Designing a nanobody against a STAS domain-containing protein

Target, a STAS domain-containing protein or one domain of it: MTTKLAVRNPGVLELIGNVDRDTVPELWKNIQSVNFDLPEMELALDKVKRFDSAGLVMLIHLLEHAKNRKCHIMLSFVPDELKILFQLYNVESVIEKHI

Starting nanobody, numbered sequentially along its chain: QVQLQESGGGLVQAGGSLRLSCAASGNTDGIDWFGWYRQAPGKERELVASILGDEFTKYADSVKGRFTISRDNAKNTVYLQMNSLKPEDTAVYYCAALQFSLNFGEPYSPKIKDYWGQGTQVTVSS

Predicted complex (target, then binder):
């Protein structure tokens, strides 16, 4: 399974596959080629299979990357397990504007 | 298995500075969050500063503007620069690290492990 950021629909992006220390370097290159040219876009997480702390760092960088292009990302289908990690890592204040 | 070793504690006059170090060794793959905690006698352990990755820092209100957390990935070392120290900063300071993975559809997920150092004493005299 190839990890990637893809367009699901106009205005809707999705992360697919393993989002972890092994896949993030290549995923970040893929993210650089995606257009964030709408003022708001959705990022769906329902096809993510695996996630770790490198994935969390990458997710936060993705939100900032889009913001630098005047695109506010709203996360959708956020698993409850991932919400627990936002609290545990004290990143709720960074993430709360995107849920 | 990860080992954390603190150093740099000691006795300092109020208004002075100390730099604490936390060296991480062992299998540090998957460790991207570090925190400094402190515990004064008769008090609960409290989070003082944390860093996620190399730039996402957070501080307790009582130390904002005086303390700075940073890391050197080449040395697997996290630092706490403590300036303008007060007697109220007197405590044992502990380094902590968190490691996690999530595998959706797997039992016992998320897997979360925490690691703690032995602590280093900081004493601030008036």

All structures and binding effects here are model predictions, and experiments might show something different.

Variant 1. How does the starting binder, the first template, respond to p.Leu52Gln in CDR2 with p.Ile112Leu in CDR3?

Result: The pair is predicted to diminish binding greatly, and the template stays. Binder Leu52 normally rests against target Leu56, Val57 and Tyr89, and Ile112 against target Leu85 and Leu88. The variant cannot be placed reliably. Polar glutamine may suit that greasy surface poorly, though either swap could be responsible.

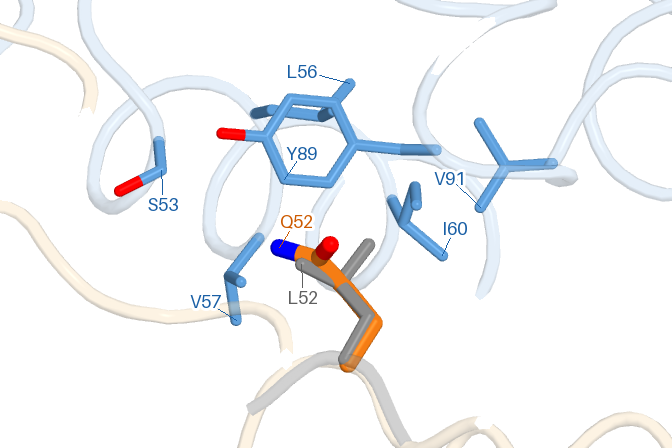
Swap p.Leu52Gln, overlaid on the template's pose near target Leu56, Val57 and Tyr89, with the old side chain gray, the new one orange and target residues blue. Throughout, dashed lines are the polar contacts of just the one model drawn; the text counts only contacts that most of the models share.

Variant 2. What follows from p.Lys58Asn in CDR2 and p.Ser101Glu in CDR3?

Result: Together they are predicted to boost binding, and this becomes the template. Binder Lys58 leans on target Asn90, whereas Asn58 hydrogen-bonds to its backbone. Binder Ser101 only grazes target Phe51 and Asp52, while the longer, negative Glu101 forms a salt bridge with target Arg50. Either new bond may outweigh binder Phe104 losing touch with target Glu81.

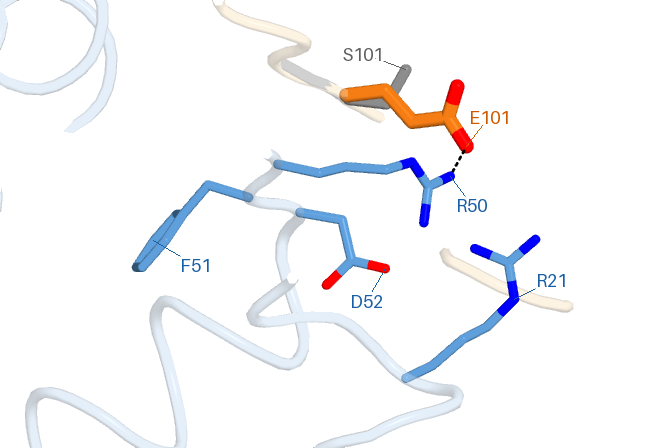
Swap p.Ser101Glu beside target Arg50, Phe51 and Asp52.

Variant 3. How does CDR3 take p.Leu98Ile, p.Phe100Pro and p.Leu102Glu?

Result: Predicted binding is greatly diminished, so the template is kept. Binder Leu98 ordinarily meets target Leu88 and Tyr89. Binder Phe100 nestles among target Phe51, Asp52, Ser53, Leu56, Leu85 and Tyr89, and Leu102 among target Phe51, Glu81, Leu82 and Leu85. No dependable complex emerges. Proline probably fills too little space, and glutamate would bring negative charge into a largely nonpolar spot beside target Glu81.

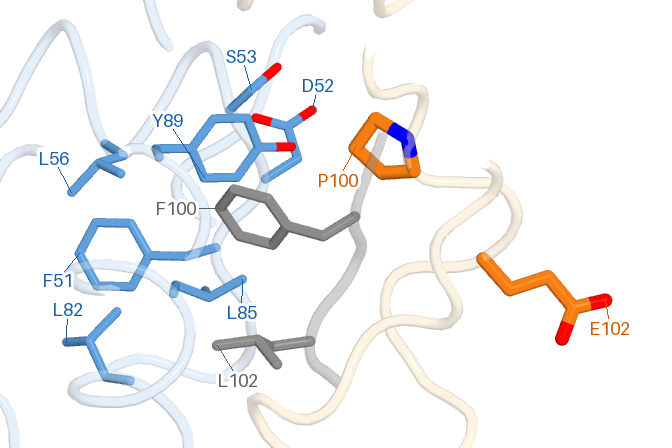
Swaps p.Phe100Pro and p.Leu102Glu with target Phe51, Leu82, Leu85 and Tyr89.

Variant 4. What happens with p.Ser50Glu in CDR2 and p.Asn103Gly in CDR3?

Result: These swaps are predicted to diminish binding sharply, and neither is retained. In the template, binder Ser50 brushes target Asn90, and binder Asn103 lies against target Arg50 and hydrogen-bonds to it. Glycine has no side chain to offer that arginine and may loosen the loop. With the variant's position uncertain, the contacts cannot say which swap matters.

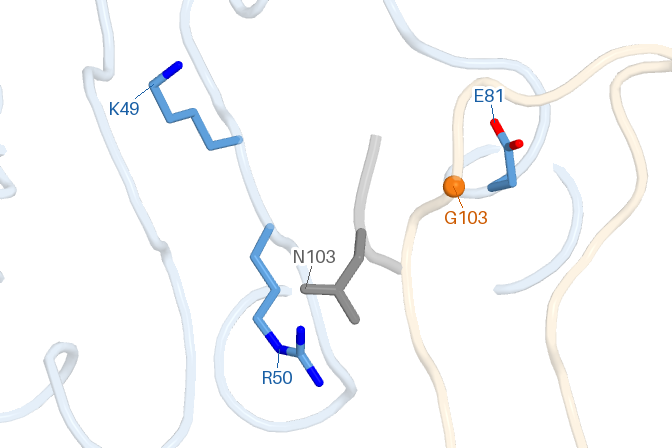
Swap p.Asn103Gly near target Lys49, Arg50 and Glu81.

Variant 5. What is the effect of p.Leu52Phe in CDR2 alongside p.Phe104Pro in CDR3?

Result: The prediction is greatly diminished binding, leaving the template unchanged. Binder Phe104 covers target Val48, Lys49 and Pro79 and makes a backbone-to-backbone hydrogen bond with Lys49. Proline lacks an amide hydrogen and restricts the backbone, so it could disrupt that pairing. A ring at binder position 52 might also crowd target Leu56, Val57 and Tyr89. There is no trustworthy pose to check either idea.

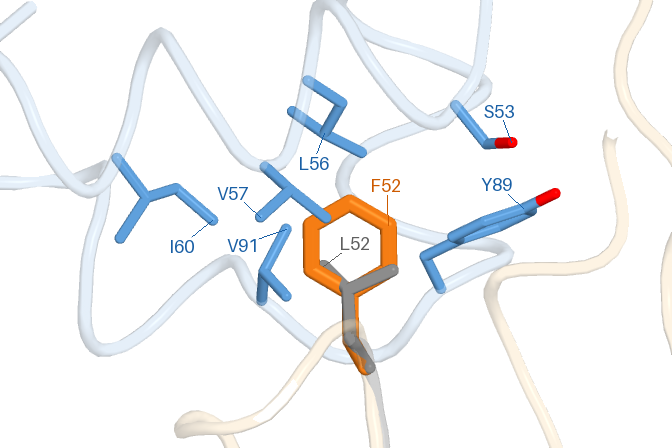
Swap p.Leu52Phe, overlaid on the template's pose near target Leu56, Val57 and Tyr89.

Variant 6. How do p.Gly53Phe in CDR2 and p.Phe104Gly in CDR3 fare?

Result: They are predicted to diminish binding severely and are dropped. Binder Gly53 makes only glancing contact with target Val57, and phenylalanine adds considerable bulk there. Glycine at binder position 104 removes the side chain covering target Val48, Lys49 and Pro79. That loss is a plausible cause, but the model settles on no clear arrangement.

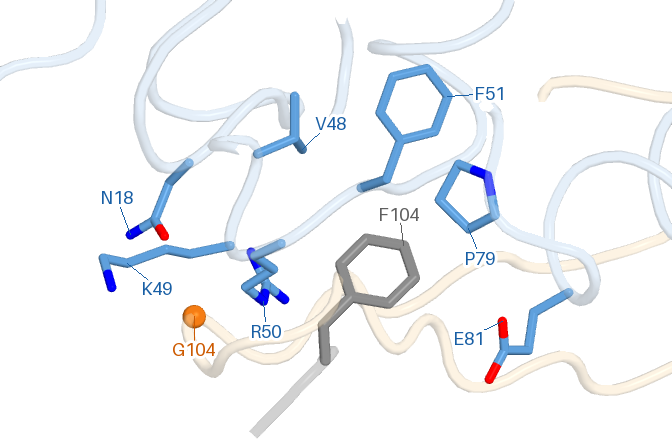
Swap p.Phe104Gly, overlaid on the template's pose near target Val48, Lys49 and Pro79.

Variant 7. What comes of p.Asp29Arg in CDR1 with p.Phe100Trp in CDR3?

Result: The combination is predicted to diminish binding, so the template stands. Binder Arg29 keeps the aspartate's contact with target Arg21 and adds a salt bridge to target Asp22. Of the phenylalanine's partners, however, Trp100 retains only target Leu85. Binder Leu98 also loses its backbone hydrogen bond to target Tyr89, and Ile112 leaves target Leu85. The larger ring apparently cannot seat itself as phenylalanine does.

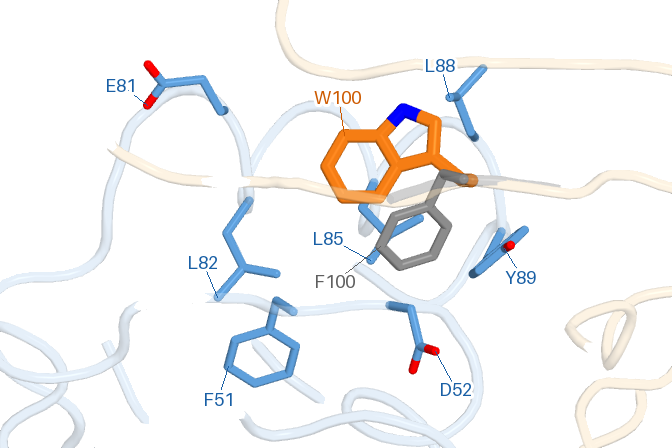
Swap p.Phe100Trp with target Phe51, Leu85 and Tyr89.

Variant 8. What do p.Gly30Ser in CDR1 and p.Phe56Ile in CDR2 do?

Result: Predicted binding is essentially unchanged, and the template remains. Binder Ser30 gives up the glycine's backbone hydrogen bond to target Ser53, merely skimming it and target Arg21. Binder Ile56 keeps the phenylalanine's contact with target Ile60 but trades His61 for Val57, while binder Leu47 reaches target Asn90. The gains and losses may simply cancel.

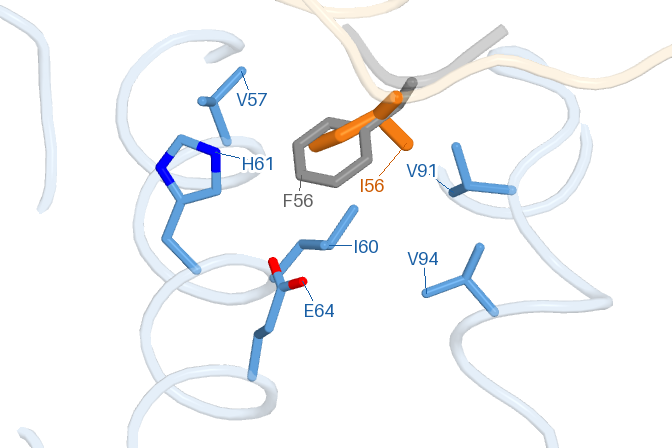
Swap p.Phe56Ile near target Val57, Ile60 and His61.

Variant 9. How does binding respond to p.Phe100Lys and p.Leu102Glu, both in CDR3?

Result: It is predicted to diminish greatly, and the template is kept. The original binder residues share the nonpolar surface around target Phe51 and Leu85, and Leu102 also pairs its backbone with Phe51. The variant yields no credible pose. Burying charged groups here would cost them their surrounding water, probably with little in return.

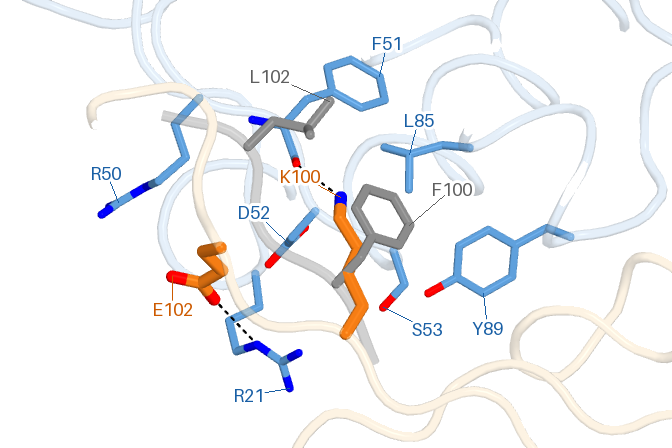
Swaps p.Phe100Lys and p.Leu102Glu with target Phe51, Asp52, Leu85 and Tyr89.

Variant 10. What about p.Asp32Leu in CDR1 together with p.Phe56Trp in CDR2?

Result: A steep drop in binding is predicted, and both swaps are discarded. Binder Asp32 hydrogen-bonds to target Ser53 and the backbone of Ala54, which a leucine side chain cannot do. Tryptophan may also be too broad for the place binder Phe56 occupies against target Ile60 and His61. Both explanations are tentative, since the variant docks unreliably.

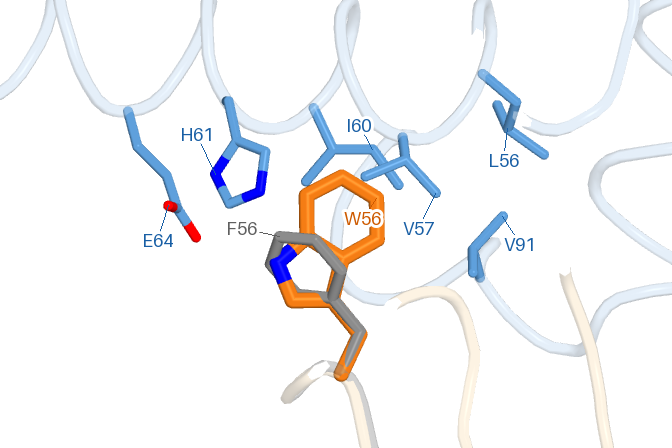
Swap p.Phe56Trp, overlaid on the template's pose near target Ile60, His61 and Glu64.

Variant 11. What happens when p.Phe56Tyr in CDR2 joins p.Leu98Arg and p.Phe104Leu in CDR3?

Result: The trio is predicted to boost binding and becomes the template. Binder Tyr56 keeps the contacts with target Ile60 and His61 and, now bearing a hydroxyl, hydrogen-bonds to His61 and Glu64. Binder Arg98 replaces nonpolar contact with target Leu88 by a hydrogen bond to its backbone, while still engaging target Tyr89. Binder Leu104 preserves the phenylalanine's contacts, including the backbone bond to target Lys49. Adding polar bonds while retaining most of the packing likely helps, though no swap is tested alone.

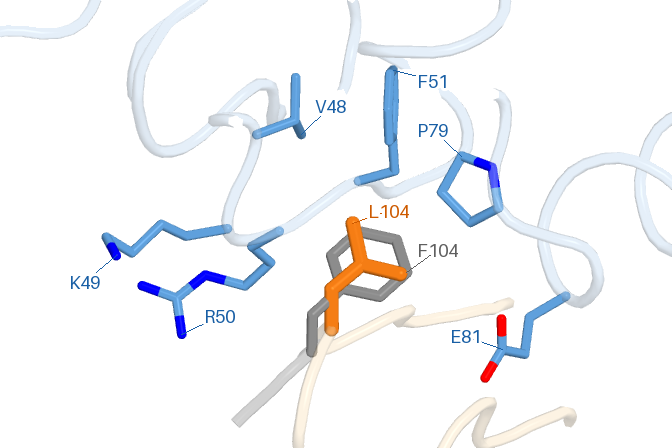
Swap p.Phe104Leu with target Val48, Lys49 and Pro79.

Variant 12. How do p.Asp29Tyr in CDR1, p.Gly53Phe in CDR2 and p.Phe100Tyr in CDR3 act together?

Result: They are predicted to diminish binding, so none is carried forward. Binder Tyr29 gains a hydrogen bond to target Asp22, and binder Phe53 spreads across target Ser53, Ala54 and Val57. Binder Tyr100 stays on target Leu85 and hydrogen-bonds to the Glu81 backbone, but leaves target Phe51, Asp52, Ser53 and Leu56. Binder Gly30 also loses its bond to target Ser53, and Leu52 parts from target Leu56. The added contacts seem not to repay these central losses.

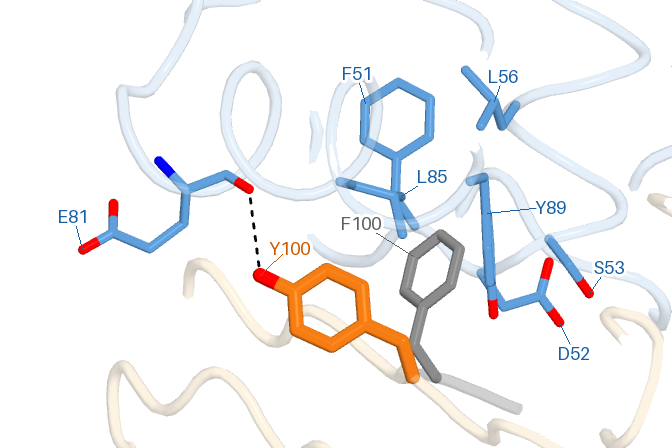
Swap p.Phe100Tyr with target Phe51, Glu81, Leu85 and Tyr89.

Variant 13. What follows from p.Ile31Leu in CDR1 with p.Phe100Gly and p.Glu101Asp in CDR3?

Result: Diminished binding is predicted, and the template holds. Binder residue 31 goes from faint contact with target Ser53 to nothing lasting, while Asp101 preserves the salt bridge to target Arg50. Binder Gly100 offers only a backbone hydrogen bond to target Tyr89. The space vacated by the ring is the likeliest cause.

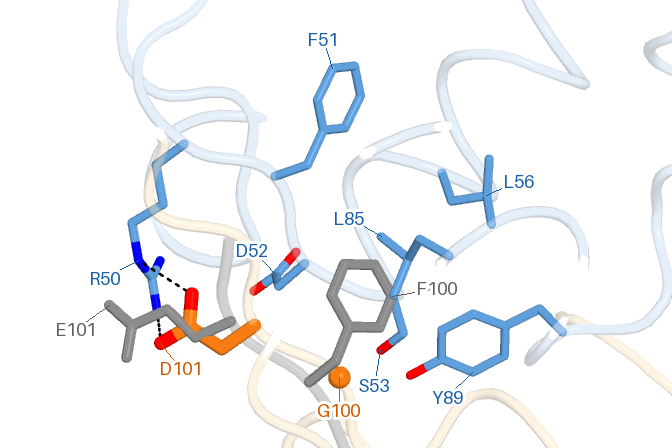
Swaps p.Phe100Gly and p.Glu101Asp with target Arg50, Phe51, Leu85 and Tyr89.

Variant 14. What is the effect of p.Glu55Asp in CDR2 with p.Gln99Glu and p.Asn103Asp in CDR3?

Result: The set is predicted to boost binding and is adopted as the template. Binder Glu55 sits near the like-charged target Glu64, whereas the shorter Asp55 avoids this and just brushes target His61. Binder residue 99 remains in marginal contact with target Tyr89. Binder Asp103 lies against target Arg50 without the asparagine's hydrogen bond. Binder Ile112 gains contact with target Leu88, while Glu101 fits less snugly against Arg50. Reduced repulsion and extra negative charge near the arginine may contribute, but the contacts explain the gain only partly.

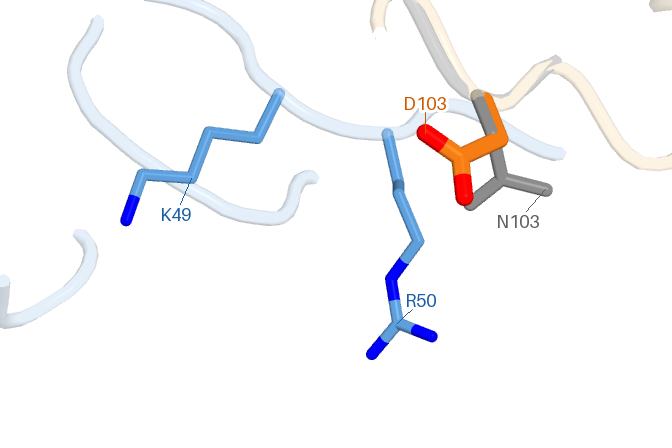
Swap p.Asn103Asp beside target Lys49 and Arg50.

Variant 15. How does the binder take p.Asn58Lys in CDR2 with p.Glu99Ser and p.Phe100Gly in CDR3?

Result: The swaps are predicted to diminish binding and are set aside. Binder Lys58 hydrogen-bonds to target Ser93 instead of the Asn90 backbone, and Ser99 changes little. Binder Gly100 again has only a backbone bond to target Tyr89. Elsewhere, binder Asp32 loses its bond to target Ala54, and Tyr56 leaves target His61 for Val91 and Val94. The missing ring probably contributes to this rearrangement.

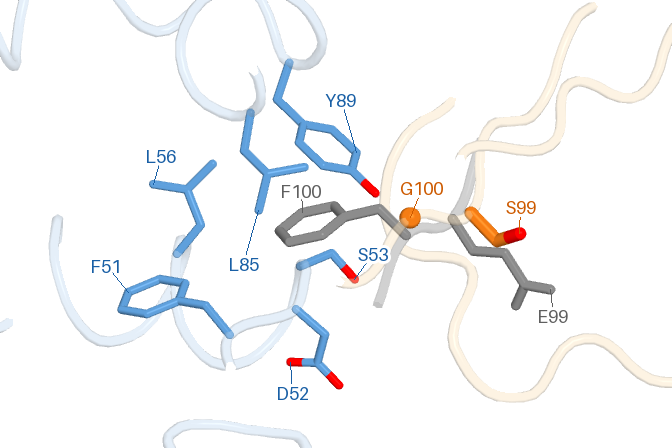
Swaps p.Phe100Gly and p.Glu99Ser with target Phe51, Leu56, Leu85 and Tyr89.

Variant 16. What comes of p.Ser50Tyr in CDR2 and p.Phe100Gln in CDR3?

Result: Binding is predicted to diminish greatly, and the template stays. Binder Tyr50 reaches further than serine and hydrogen-bonds to the backbone of target Asn90, but binder Asn58 loses its own bond there. Binder Gln100 keeps only target Leu85 and Tyr89, while Tyr56 parts from target His61 and Arg98 no longer rests on Tyr89. Crowding near Asn90 and the loss of the ring could both matter.

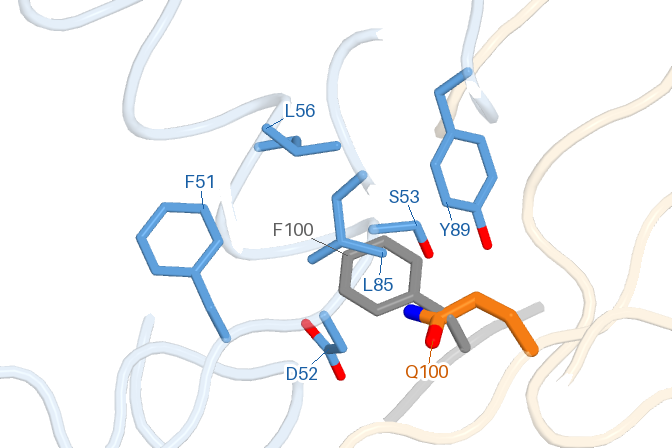
Swap p.Phe100Gln with target Phe51, Leu56, Leu85 and Tyr89.

The best design overall is variant 14, carrying p.Glu55Asp, p.Phe56Tyr, p.Lys58Asn, p.Leu98Arg, p.Gln99Glu, p.Ser101Glu, p.Asn103Asp and p.Phe104Leu. It is predicted to bind far better than the start, with moderate confidence in its interface.

Final nanobody: QVQLQESGGGLVQAGGSLRLSCAASGNTDGIDWFGWYRQAPGKERELVASILGDDYTNYADSVKGRFTISRDNAKNTVYLQMNSLKPEDTAVYYCAAREFELDLGEPYSPKIKDYWGQGTQVTVSS

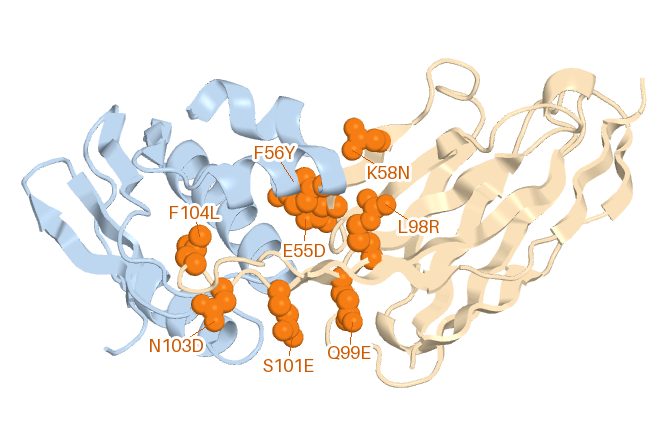
The whole final complex, with the target pale blue, the binder pale orange and side chains that differ from the start shown as orange spheres.

The predictions favor a nonpolar core of binder Leu52, Phe100, Leu102 and Ile112, spanning target Phe51, Leu56, Leu85, Leu88 and Tyr89. Every variant replacing Phe100 fares worse, even with another aromatic, although each includes other swaps. Binder position 104 appears to need a hydrophobic side chain, leucine or phenylalanine, and backbone pairing with target Lys49.

Around that core, the predictions favor polar partners on the binder: Asp32 for target Ser53 and Ala54, Tyr56 for target Glu64, Asn58 and Arg98 for the target backbone at Asn90 and Leu88, and acidic residues at 101 and 103 near target Arg50. They argue against charge in the core, glycine or proline at binder positions 100 and 104, larger residues at binder position 50, and a long acidic side chain approaching target Glu64.